# Designing a minibinder for an Actinomycetes Maf family protein

The target is a Maf family protein from Actinomycetes.

Target sequence: KSILPGEDDDSMLLMGNGEVVGKPGTREAAAQRWKLNSGSTGELLTGHAVVLLRGGTVVDRAAAHLGTTVRFGEPDEAELQAYLDTEEPLHVAGGFTLDGYGGWFIEGVDGDPSSVLGISLPLTRKLLARVGVRVVDLWGGEPAE

Starting binder: EEIILIFGGDLDAREIKLIVFPNDGGKNYYSKYKFYYDNFDFDYDDDEIVDELLELAEEEFDFEDLILQ

In silico complex, binder last:
């Protein structure tokens, strides 16, 4: 569960013009961002760390970062207005989601697609291995409530 | 008792996700947390990143209480 009061699911997008941006927040900002990104690319930049604790003490650690390229499509004006009407793009850093309405307008992803959806699962597996943990030994866990 | 912490977030992160696995023989539970931080920089080296992430986690929820049981 989120321990913060605000909305979650934000990422930071490095746009083609060099600007790093988060959630647009307004319809006007989301529209402007799509016009800048349409037919172009952005890079979602992520970092990851795995820490092994024993008795409250760090006994091993590993970290890494990566970028994942997003190729934006070119919705026409009517399509963009319809997408903005869903309000989905206002609340996410890239102005889109892959598994929601925005997925119709994304041409592709180069690199690790799980980073676009949250946490890079392949990178996390490698970091877990560096501290001696096989991800399959963690399967079967349930979220605590 | 061993605990596995998994942190993930954007470089220059505004959102950091934390997954906690108790790696204590037969436990079937994990916890997921999200917290926001405007100035975190994932460009640190491995040791600095972990120290900064642990400080952030401890600020948001008494992290040592999650470990001490």

All structures and outcomes here are computed predictions, and none has been checked by experiment.

## Phenylalanine in place of Tyr30, valine in place of Ile49

Q: The binder's loop residue Tyr30 rests on target Gly141, Glu142 and Pro143, with backbone hydrogen bonds to Glu142 and Ala144. Its helical Ile49 grazes target Ala63. Would these replacements be worth keeping?

A: No, predicted binding declines sharply. No reliable bound structure emerges, so the loss of tyrosine's hydroxyl cannot be separated from the shortening of Ile49. The starting design remains the parent sequence.

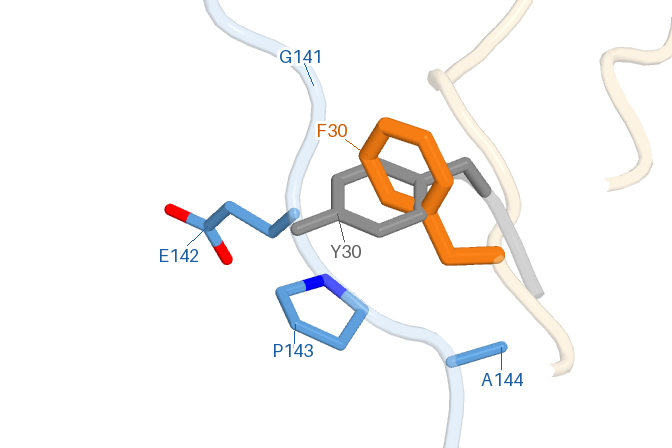
Phenylalanine in place of Tyr30, overlaid on the parent's pose near target Gly141 to Ala144, with the old side chain gray, the new one orange and target residues blue. The close-ups each come from a single predicted structure, whose polar contacts are dashed; only those that persist from model to model count as bonds in the text.

## Phenylalanine in place of Tyr33, lysine in place of Glu60

Q: Neither Tyr33, in the binder's third strand, nor Glu60, in its helix, touches the target consistently. How does this pair affect recognition?

A: Predicted recognition suffers badly, and the variant cannot be placed with confidence. The contacts offer no explanation.

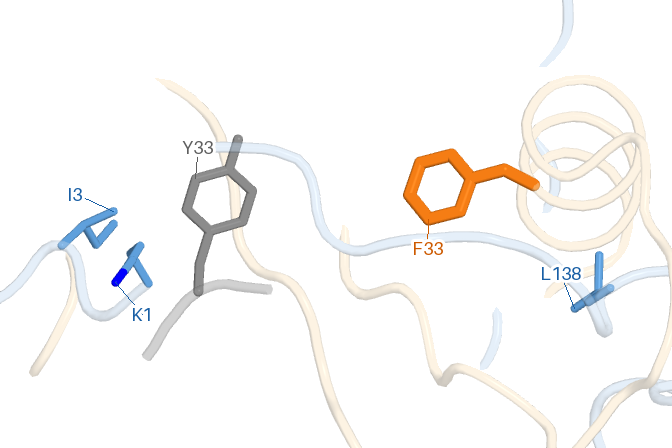
Phenylalanine in place of Tyr33, overlaid on the parent's pose near target Lys1, Ile3 and Leu138.

## Histidine in place of Glu15, arginine in place of Lys34

Q: Binder Glu15, in the second strand, lies near the like-charged target Asp9, while binder Lys34 brushes Asp8 and Asp9. Do these replacements make a better binder?

A: No, a worse one is predicted. Removing a charge repulsion sounds helpful, but the binding arrangement is too uncertain to show what happens.

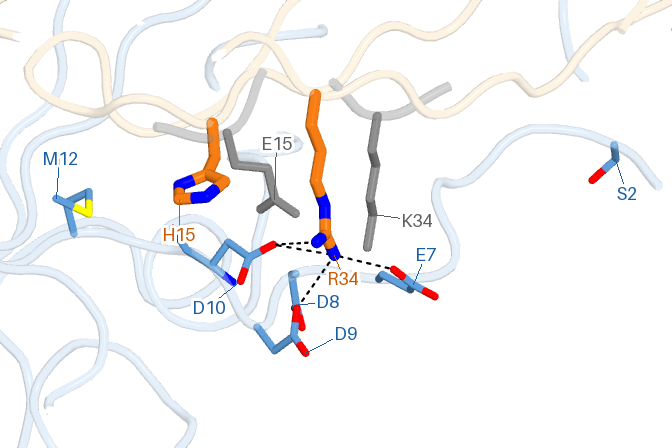
Arginine in place of Lys34 and histidine in place of Glu15, near target Glu7 to Asp10.

## Arginine in place of Gly8, alanine in place of Gly9

Q: At the end of the binder's first strand, Gly8 skims target Gly47, His48 and Ile119, and Gly9 makes a backbone hydrogen bond with Gly47. Does this variant become less sticky?

A: No, it is predicted to be stickier, and it becomes the parent sequence. The pose shifts, and Arg8 lies against target His48, Gly118 and Ile119, hydrogen-bonding to the backbone of Ser115 and Gly118. Ala9 keeps the Gly47 bond. Arginine's long stem and polar tip plausibly fill space that glycine left empty, though alanine may also contribute.

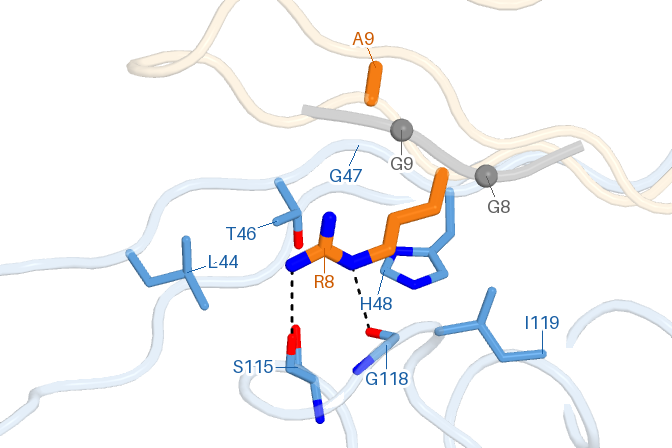
Arginine in place of Gly8 and alanine in place of Gly9, near target Gly47, His48, Ser115, Gly118 and Ile119.

## Glutamine in place of Arg8, valine in place of Phe42

Q: Binder Arg8 holds the target patch around Gly118, and the loop residue Phe42 leans on target His65 and bonds to it through the backbone. Is this pair worth adopting?

A: No, modelled binding drops steeply. Gln8 still touches His48 and Ile119 but loses both hydrogen bonds, perhaps for lack of reach. Val42 keeps its bond to His65 without the packing. Either loss could matter, as could the shifted pose.

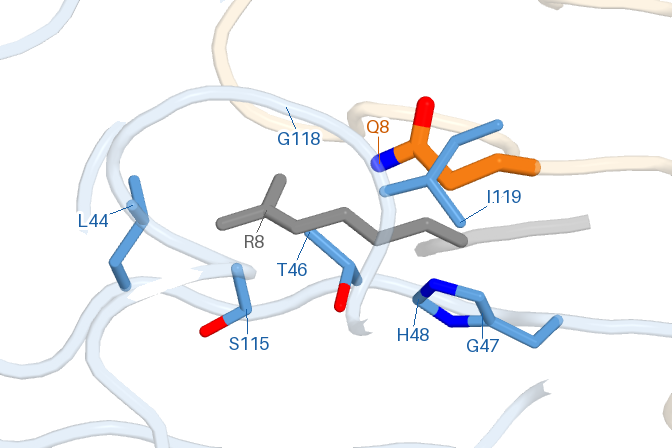
Glutamine in place of Arg8, near target His48, Ser115, Gly118 and Ile119.

## Proline in place of Phe21, glutamine in place of Asp46

Q: The binder's second strand sets Phe21 against target Leu138, while its loop residue Asp46 touches Ala63 and hydrogen-bonds to His65. What happens to recognition?

A: It is predicted to suffer greatly, with no trustworthy pose. Proline lacks a backbone NH and may disrupt the strand, although the Asp46 replacement could share the blame.

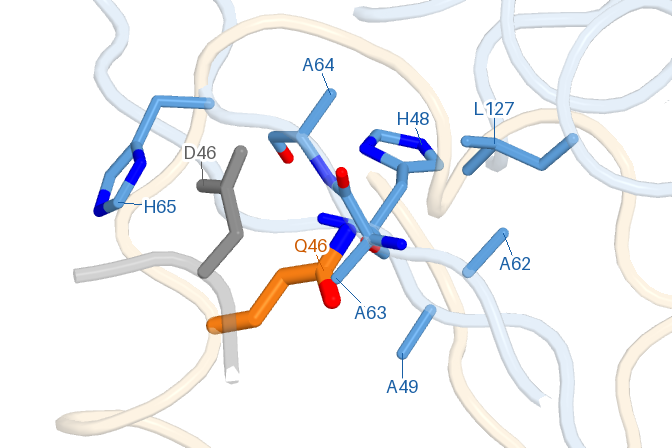
Glutamine in place of Asp46, overlaid on the parent's pose near target Ala63, Ala64 and His65.

## Threonine in place of Phe7, glycine in place of Asn28

Q: Phe7, in the binder's first strand, covers target Ala49 and pairs with its backbone. The binder's loop residue Asn28 hydrogen-bonds to the backbone of target Asp137 and Glu142. Is this variant a better binder?

A: No, it is predicted to be far worse, and its placement is uncertain. Threonine offers less hydrophobic surface and glycine may loosen the loop, so both are suspects.

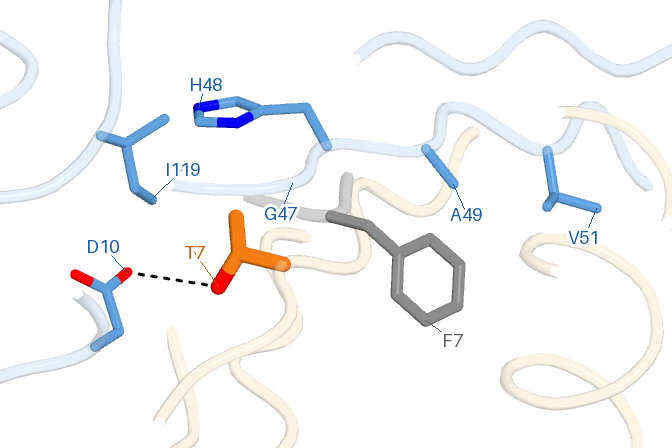
Threonine in place of Phe7, near target His48, Ala49 and Val51.

## Leucine in place of Arg8, glutamate in place of Asp38

Q: Binder Arg8 both packs and hydrogen-bonds around target Gly118, whereas its loop residue Asp38 has no regular partner. Does this variant lose stickiness?

A: Yes, it is predicted to be less sticky. In a shifted pose, Leu8 contacts target Thr46, His48, Gly118 and Ile119, and Glu38 stays unengaged. Leucine's side chain cannot hydrogen-bond, which suggests that packing alone does not replace arginine.

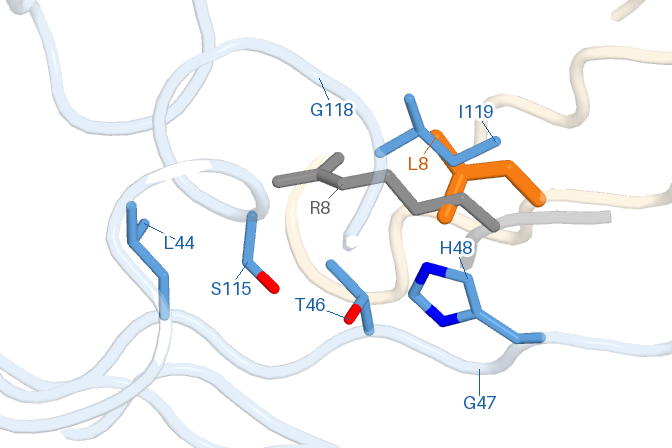
Leucine in place of Arg8, near target Thr46, His48, Gly118 and Ile119.

## Histidine in place of Glu1, lysine in place of Ile19

Q: The binder's terminal Glu1 lightly touches target Leu53 to Gly55, and its second-strand Ile19 sits against target Ile119. Would these replacements be worth keeping?

A: No, computed binding falls a long way. The pose moves, His1 remains peripheral and Lys19 hardly reaches Ile119. Putting a charge into a hydrophobic contact is the likelier problem.

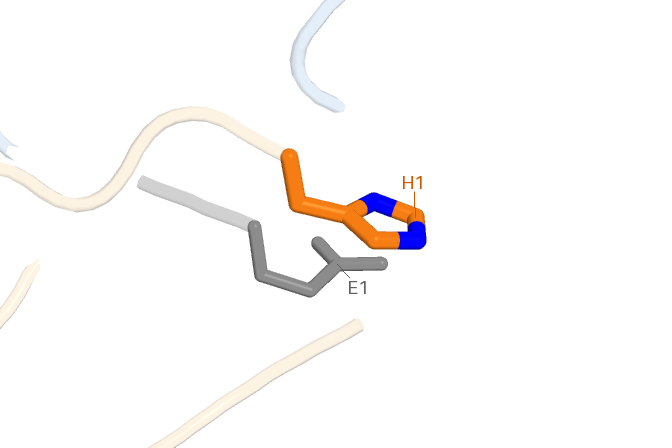
Histidine in place of Glu1, with no target residue close enough to draw.

## Serine in place of Lys17, arginine in place of Phe63

Q: Lys17, in the binder's second strand, grazes target Leu117 and Gly118, and its helical Phe63 makes no lasting contact. How does recognition respond?

A: Predicted recognition improves, making this the parent sequence. Ser17 has no stable contact, but Arg63 reaches target Gly56, resting on it and hydrogen-bonding to its backbone. That extra attachment may explain the gain, though removing lysine could help too.

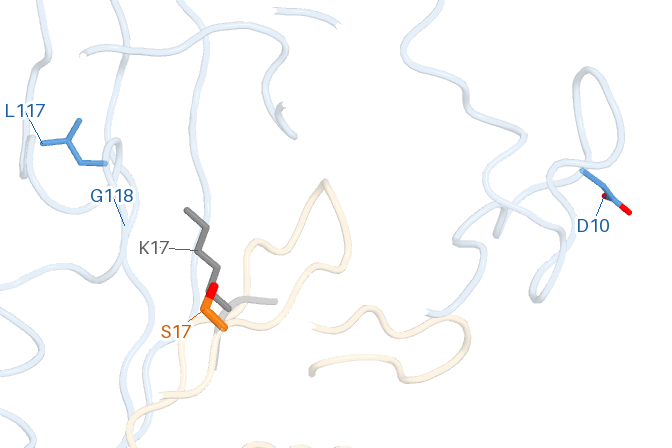
Serine in place of Lys17, near target Asp10, Leu117 and Gly118.

## Methionine in place of Tyr30, aspartate in place of Glu60

Q: Binder Tyr30 grips the target's tail from Gly141 to Ala144, while binder Glu60 has no steady partner. Does this pair make a better binder?

A: No, the prediction is much worse. Met30 only brushes Pro143 and Ala144, without the backbone bonds, and Asp60 stays unengaged. A flexible side chain may support the tail less well than tyrosine does.

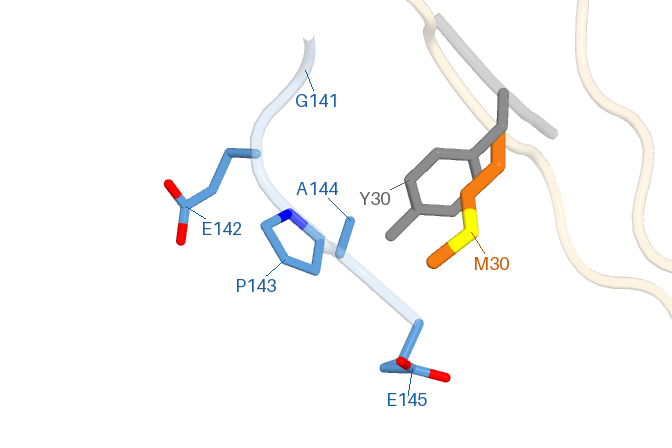
Methionine in place of Tyr30, near target Gly141 to Glu145.

## Serine in place of Tyr44, leucine in place of Arg63

Q: The binder's loop residue Tyr44 lies against target His65, and its Arg63 bonds to Gly56. Is this variant less sticky?

A: Yes, it is expected to be. Neither new residue holds a contact. Serine is probably too small and leucine lacks a polar tip, but their separate costs are unknown.

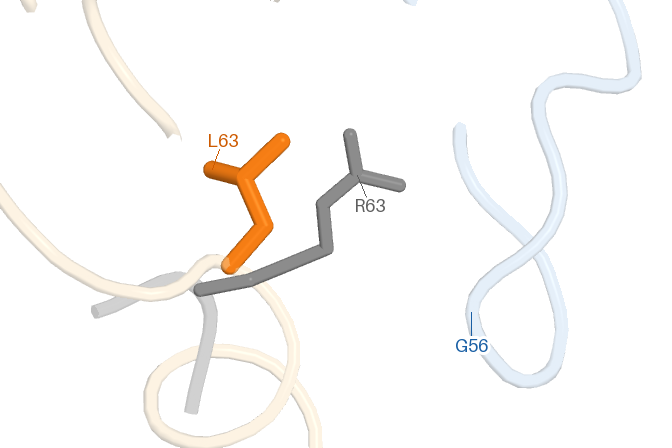
Leucine in place of Arg63, near target Gly56.

## Lysine in place of Glu2, phenylalanine in place of Tyr30

Q: Glu2, in the binder's first strand, touches target Leu52 and forms a salt bridge with Arg54. Binder Tyr30 holds the target's tail. Are these replacements worth adopting?

A: No, predicted binding declines heavily. The pose shifts, Lys2 keeps only Leu52, and Phe30 loses the tail. Charge reversal beside Arg54 is a likely cost. Tyrosine's hydroxyl may matter too, although no target bond to it is seen.

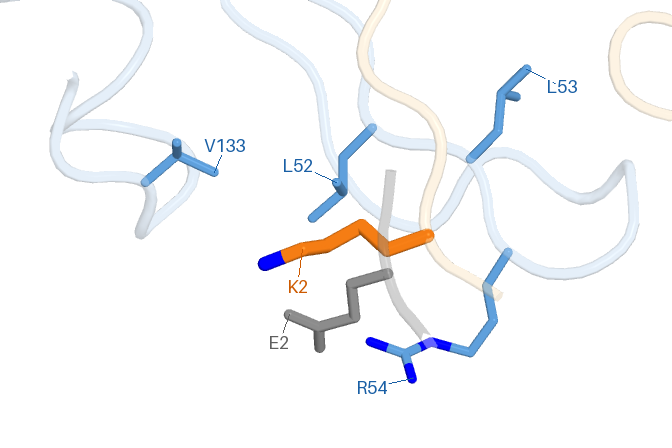
Lysine in place of Glu2, near target Leu52 and Arg54.

## Phenylalanine in place of Leu11, lysine in place of Tyr29

Q: In the binder's loops, Leu11 touches target Leu45 and Thr46 and pairs with the Leu45 backbone, while Tyr29 rests on Glu142. What is the effect on recognition?

A: It improves in the prediction, and the variant becomes the parent sequence. Phe11 keeps leucine's contacts and adds target Gly47 and His65, while Lys29 stretches along Glu142, Pro143 and Ala144. Both cover more of the target, so either could account for the gain.

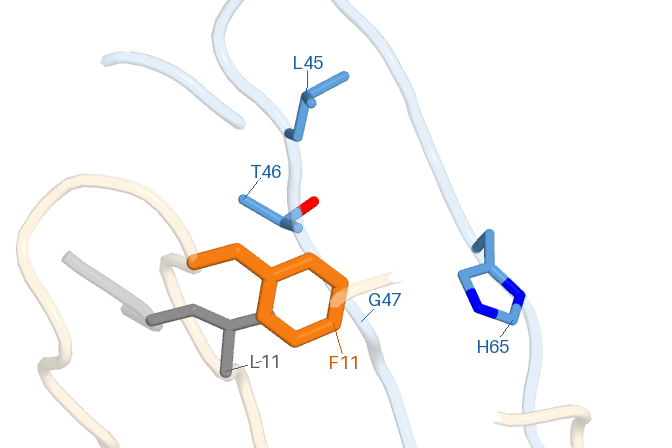
Phenylalanine in place of Leu11, near target Leu45, Thr46, Gly47 and His65.

## Glutamate in place of Arg8, tyrosine in place of Leu53

Q: Binder Arg8 bonds to the backbone of target Ser115 and Gly118, and the binder's helical Leu53 just reaches target Ala49. Does this pair make a better binder?

A: No, a far worse one is predicted. Tyr53 gains packing on Ala49 and a bond to the Gly47 backbone as the pose shifts, but Glu8 retains only His48 and Ile119. Glutamate cannot donate hydrogen bonds to backbone carbonyls, which probably matters here.

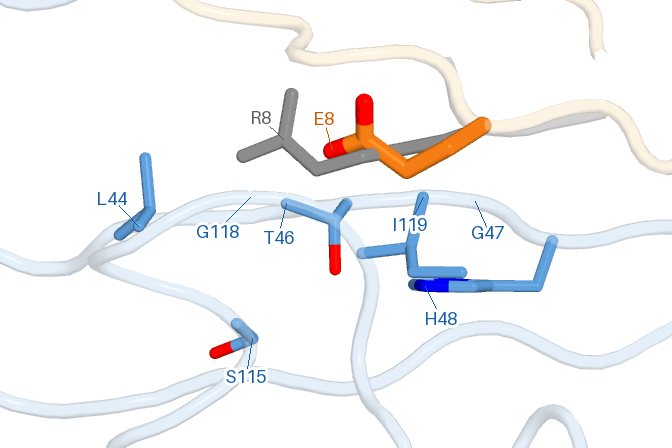
Glutamate in place of Arg8, near target His48, Ser115, Gly118 and Ile119.

## Arginine in place of Lys29, valine in place of Phe42

Q: Binder Lys29 lines the target's tail, and binder Phe42 packs against Leu45 and His65, with a backbone bond to the latter. Does stickiness fall?

A: Yes, predicted stickiness falls. Arg29 merely grazes Glu142, and Val42 scarcely meets His65. Positive charge alone seems insufficient to preserve the tail contacts, and valine probably lacks the ring's reach.

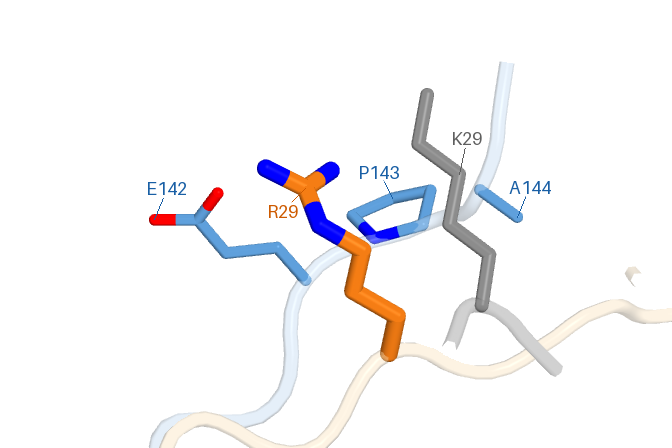
Arginine in place of Lys29, near target Glu142, Pro143 and Ala144.

## Tyrosine in place of Phe11, arginine in place of Tyr36

Q: Binder Phe11 sits against target Leu45, Thr46, Gly47 and His65, while its third-strand Tyr36 skims Gly22 and Lys23. Would these replacements be worth keeping?

A: Yes, modelled binding improves, giving a new parent sequence. Tyr11 preserves the packing and adds hydrogen bonds to His65 and the Gly47 backbone. Arg36 has no steady contact, so the hydroxyl is the likelier contributor. The pose also shifts, and binder Glu48 gains a salt bridge with target Arg61.

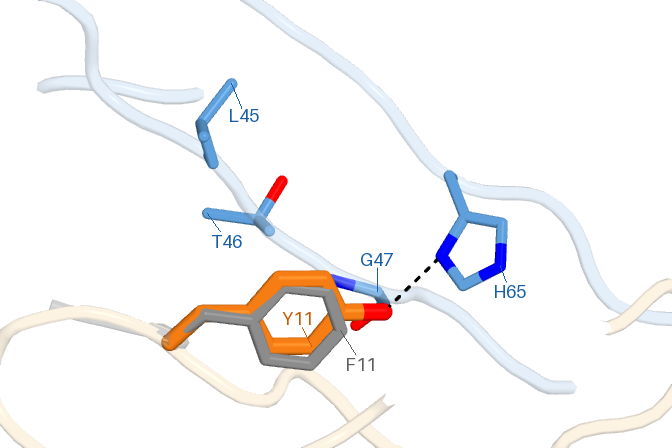
Tyrosine in place of Phe11, near target Leu45, Thr46, Gly47 and His65.

## Phenylalanine in place of Tyr11, asparagine in place of Gln69

Q: Binder Tyr11 hydrogen-bonds to target Gly47 and His65, and its terminal Gln69 brushes target Leu53. How does this variant affect recognition?

A: Predicted recognition suffers. Phe11 keeps the packing but loses those bonds, the pose shifts, and the Glu48 salt bridge disappears. Asn69 makes no stable contact. This supports a role for the hydroxyl without fully isolating it.

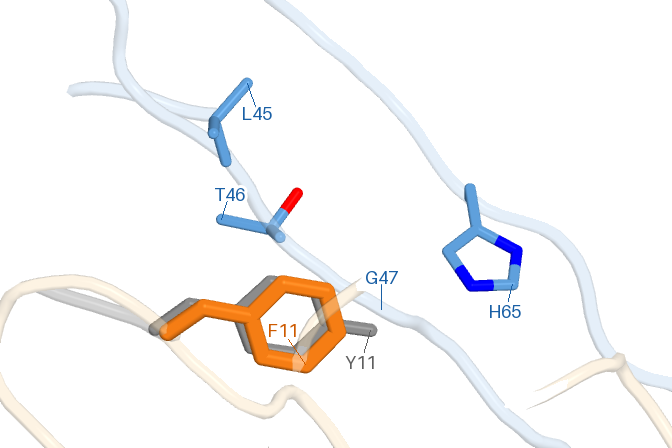
Phenylalanine in place of Tyr11, near target Leu45, Thr46, Gly47 and His65.

## The resulting design

The best design carries Arg8, Ala9, Tyr11, Ser17, Lys29, Arg36 and Arg63. It is predicted to bind far better than the starting binder, with a confidently modelled interface.

Final sequence: EEIILIFRADYDAREISLIVFPNDGGKNKYSKYKFRYDNFDFDYDDDEIVDELLELAEEEFDREDLILQ

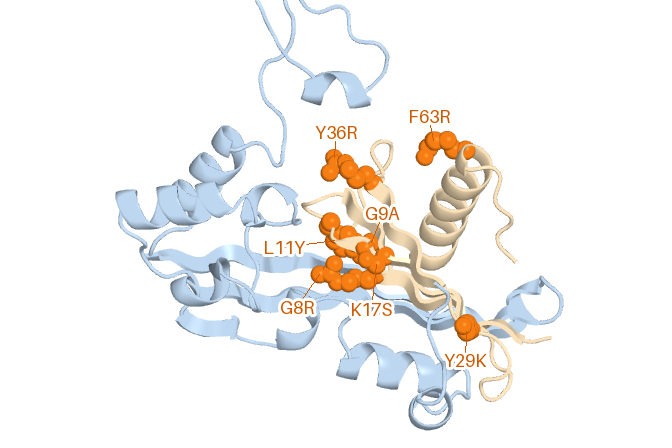
The final complex, with the target pale blue, the binder pale orange and side chains that differ from the start as orange spheres.

## What this target wants from a binder

The predictions favor a first strand that pairs with the target's backbone along Gly47 to Gly55. Hydrophobic binder residues Ile4, Leu5, Ile6 and Phe7 flank that pairing, and Phe21 covers target Leu138.

Because replacements came in pairs, individual preferences are inferences. Binder position 8 appears to want arginine, which both packs and bonds to the backbone at target Ser115 and Gly118. Position 11 favors tyrosine, with a ring and hydroxyl for Gly47 and His65. Lys29 and Tyr30 suit the target's tail, and aromatic residues at 42 and 44 suit the His65 region. Acidic binder residues meet target arginines: Glu2 with Arg54, Asp12 with Arg33, and Glu48 and Asp51 with Arg61. The case for Arg63 is weaker, since its Gly56 contact does not feature in the final interface.

The predictions argue against glutamine, leucine or glutamate at binder position 8, replacing Tyr30, shrinking the rings at 7, 42 or 44, lysine at 2 or 19, and proline at 21.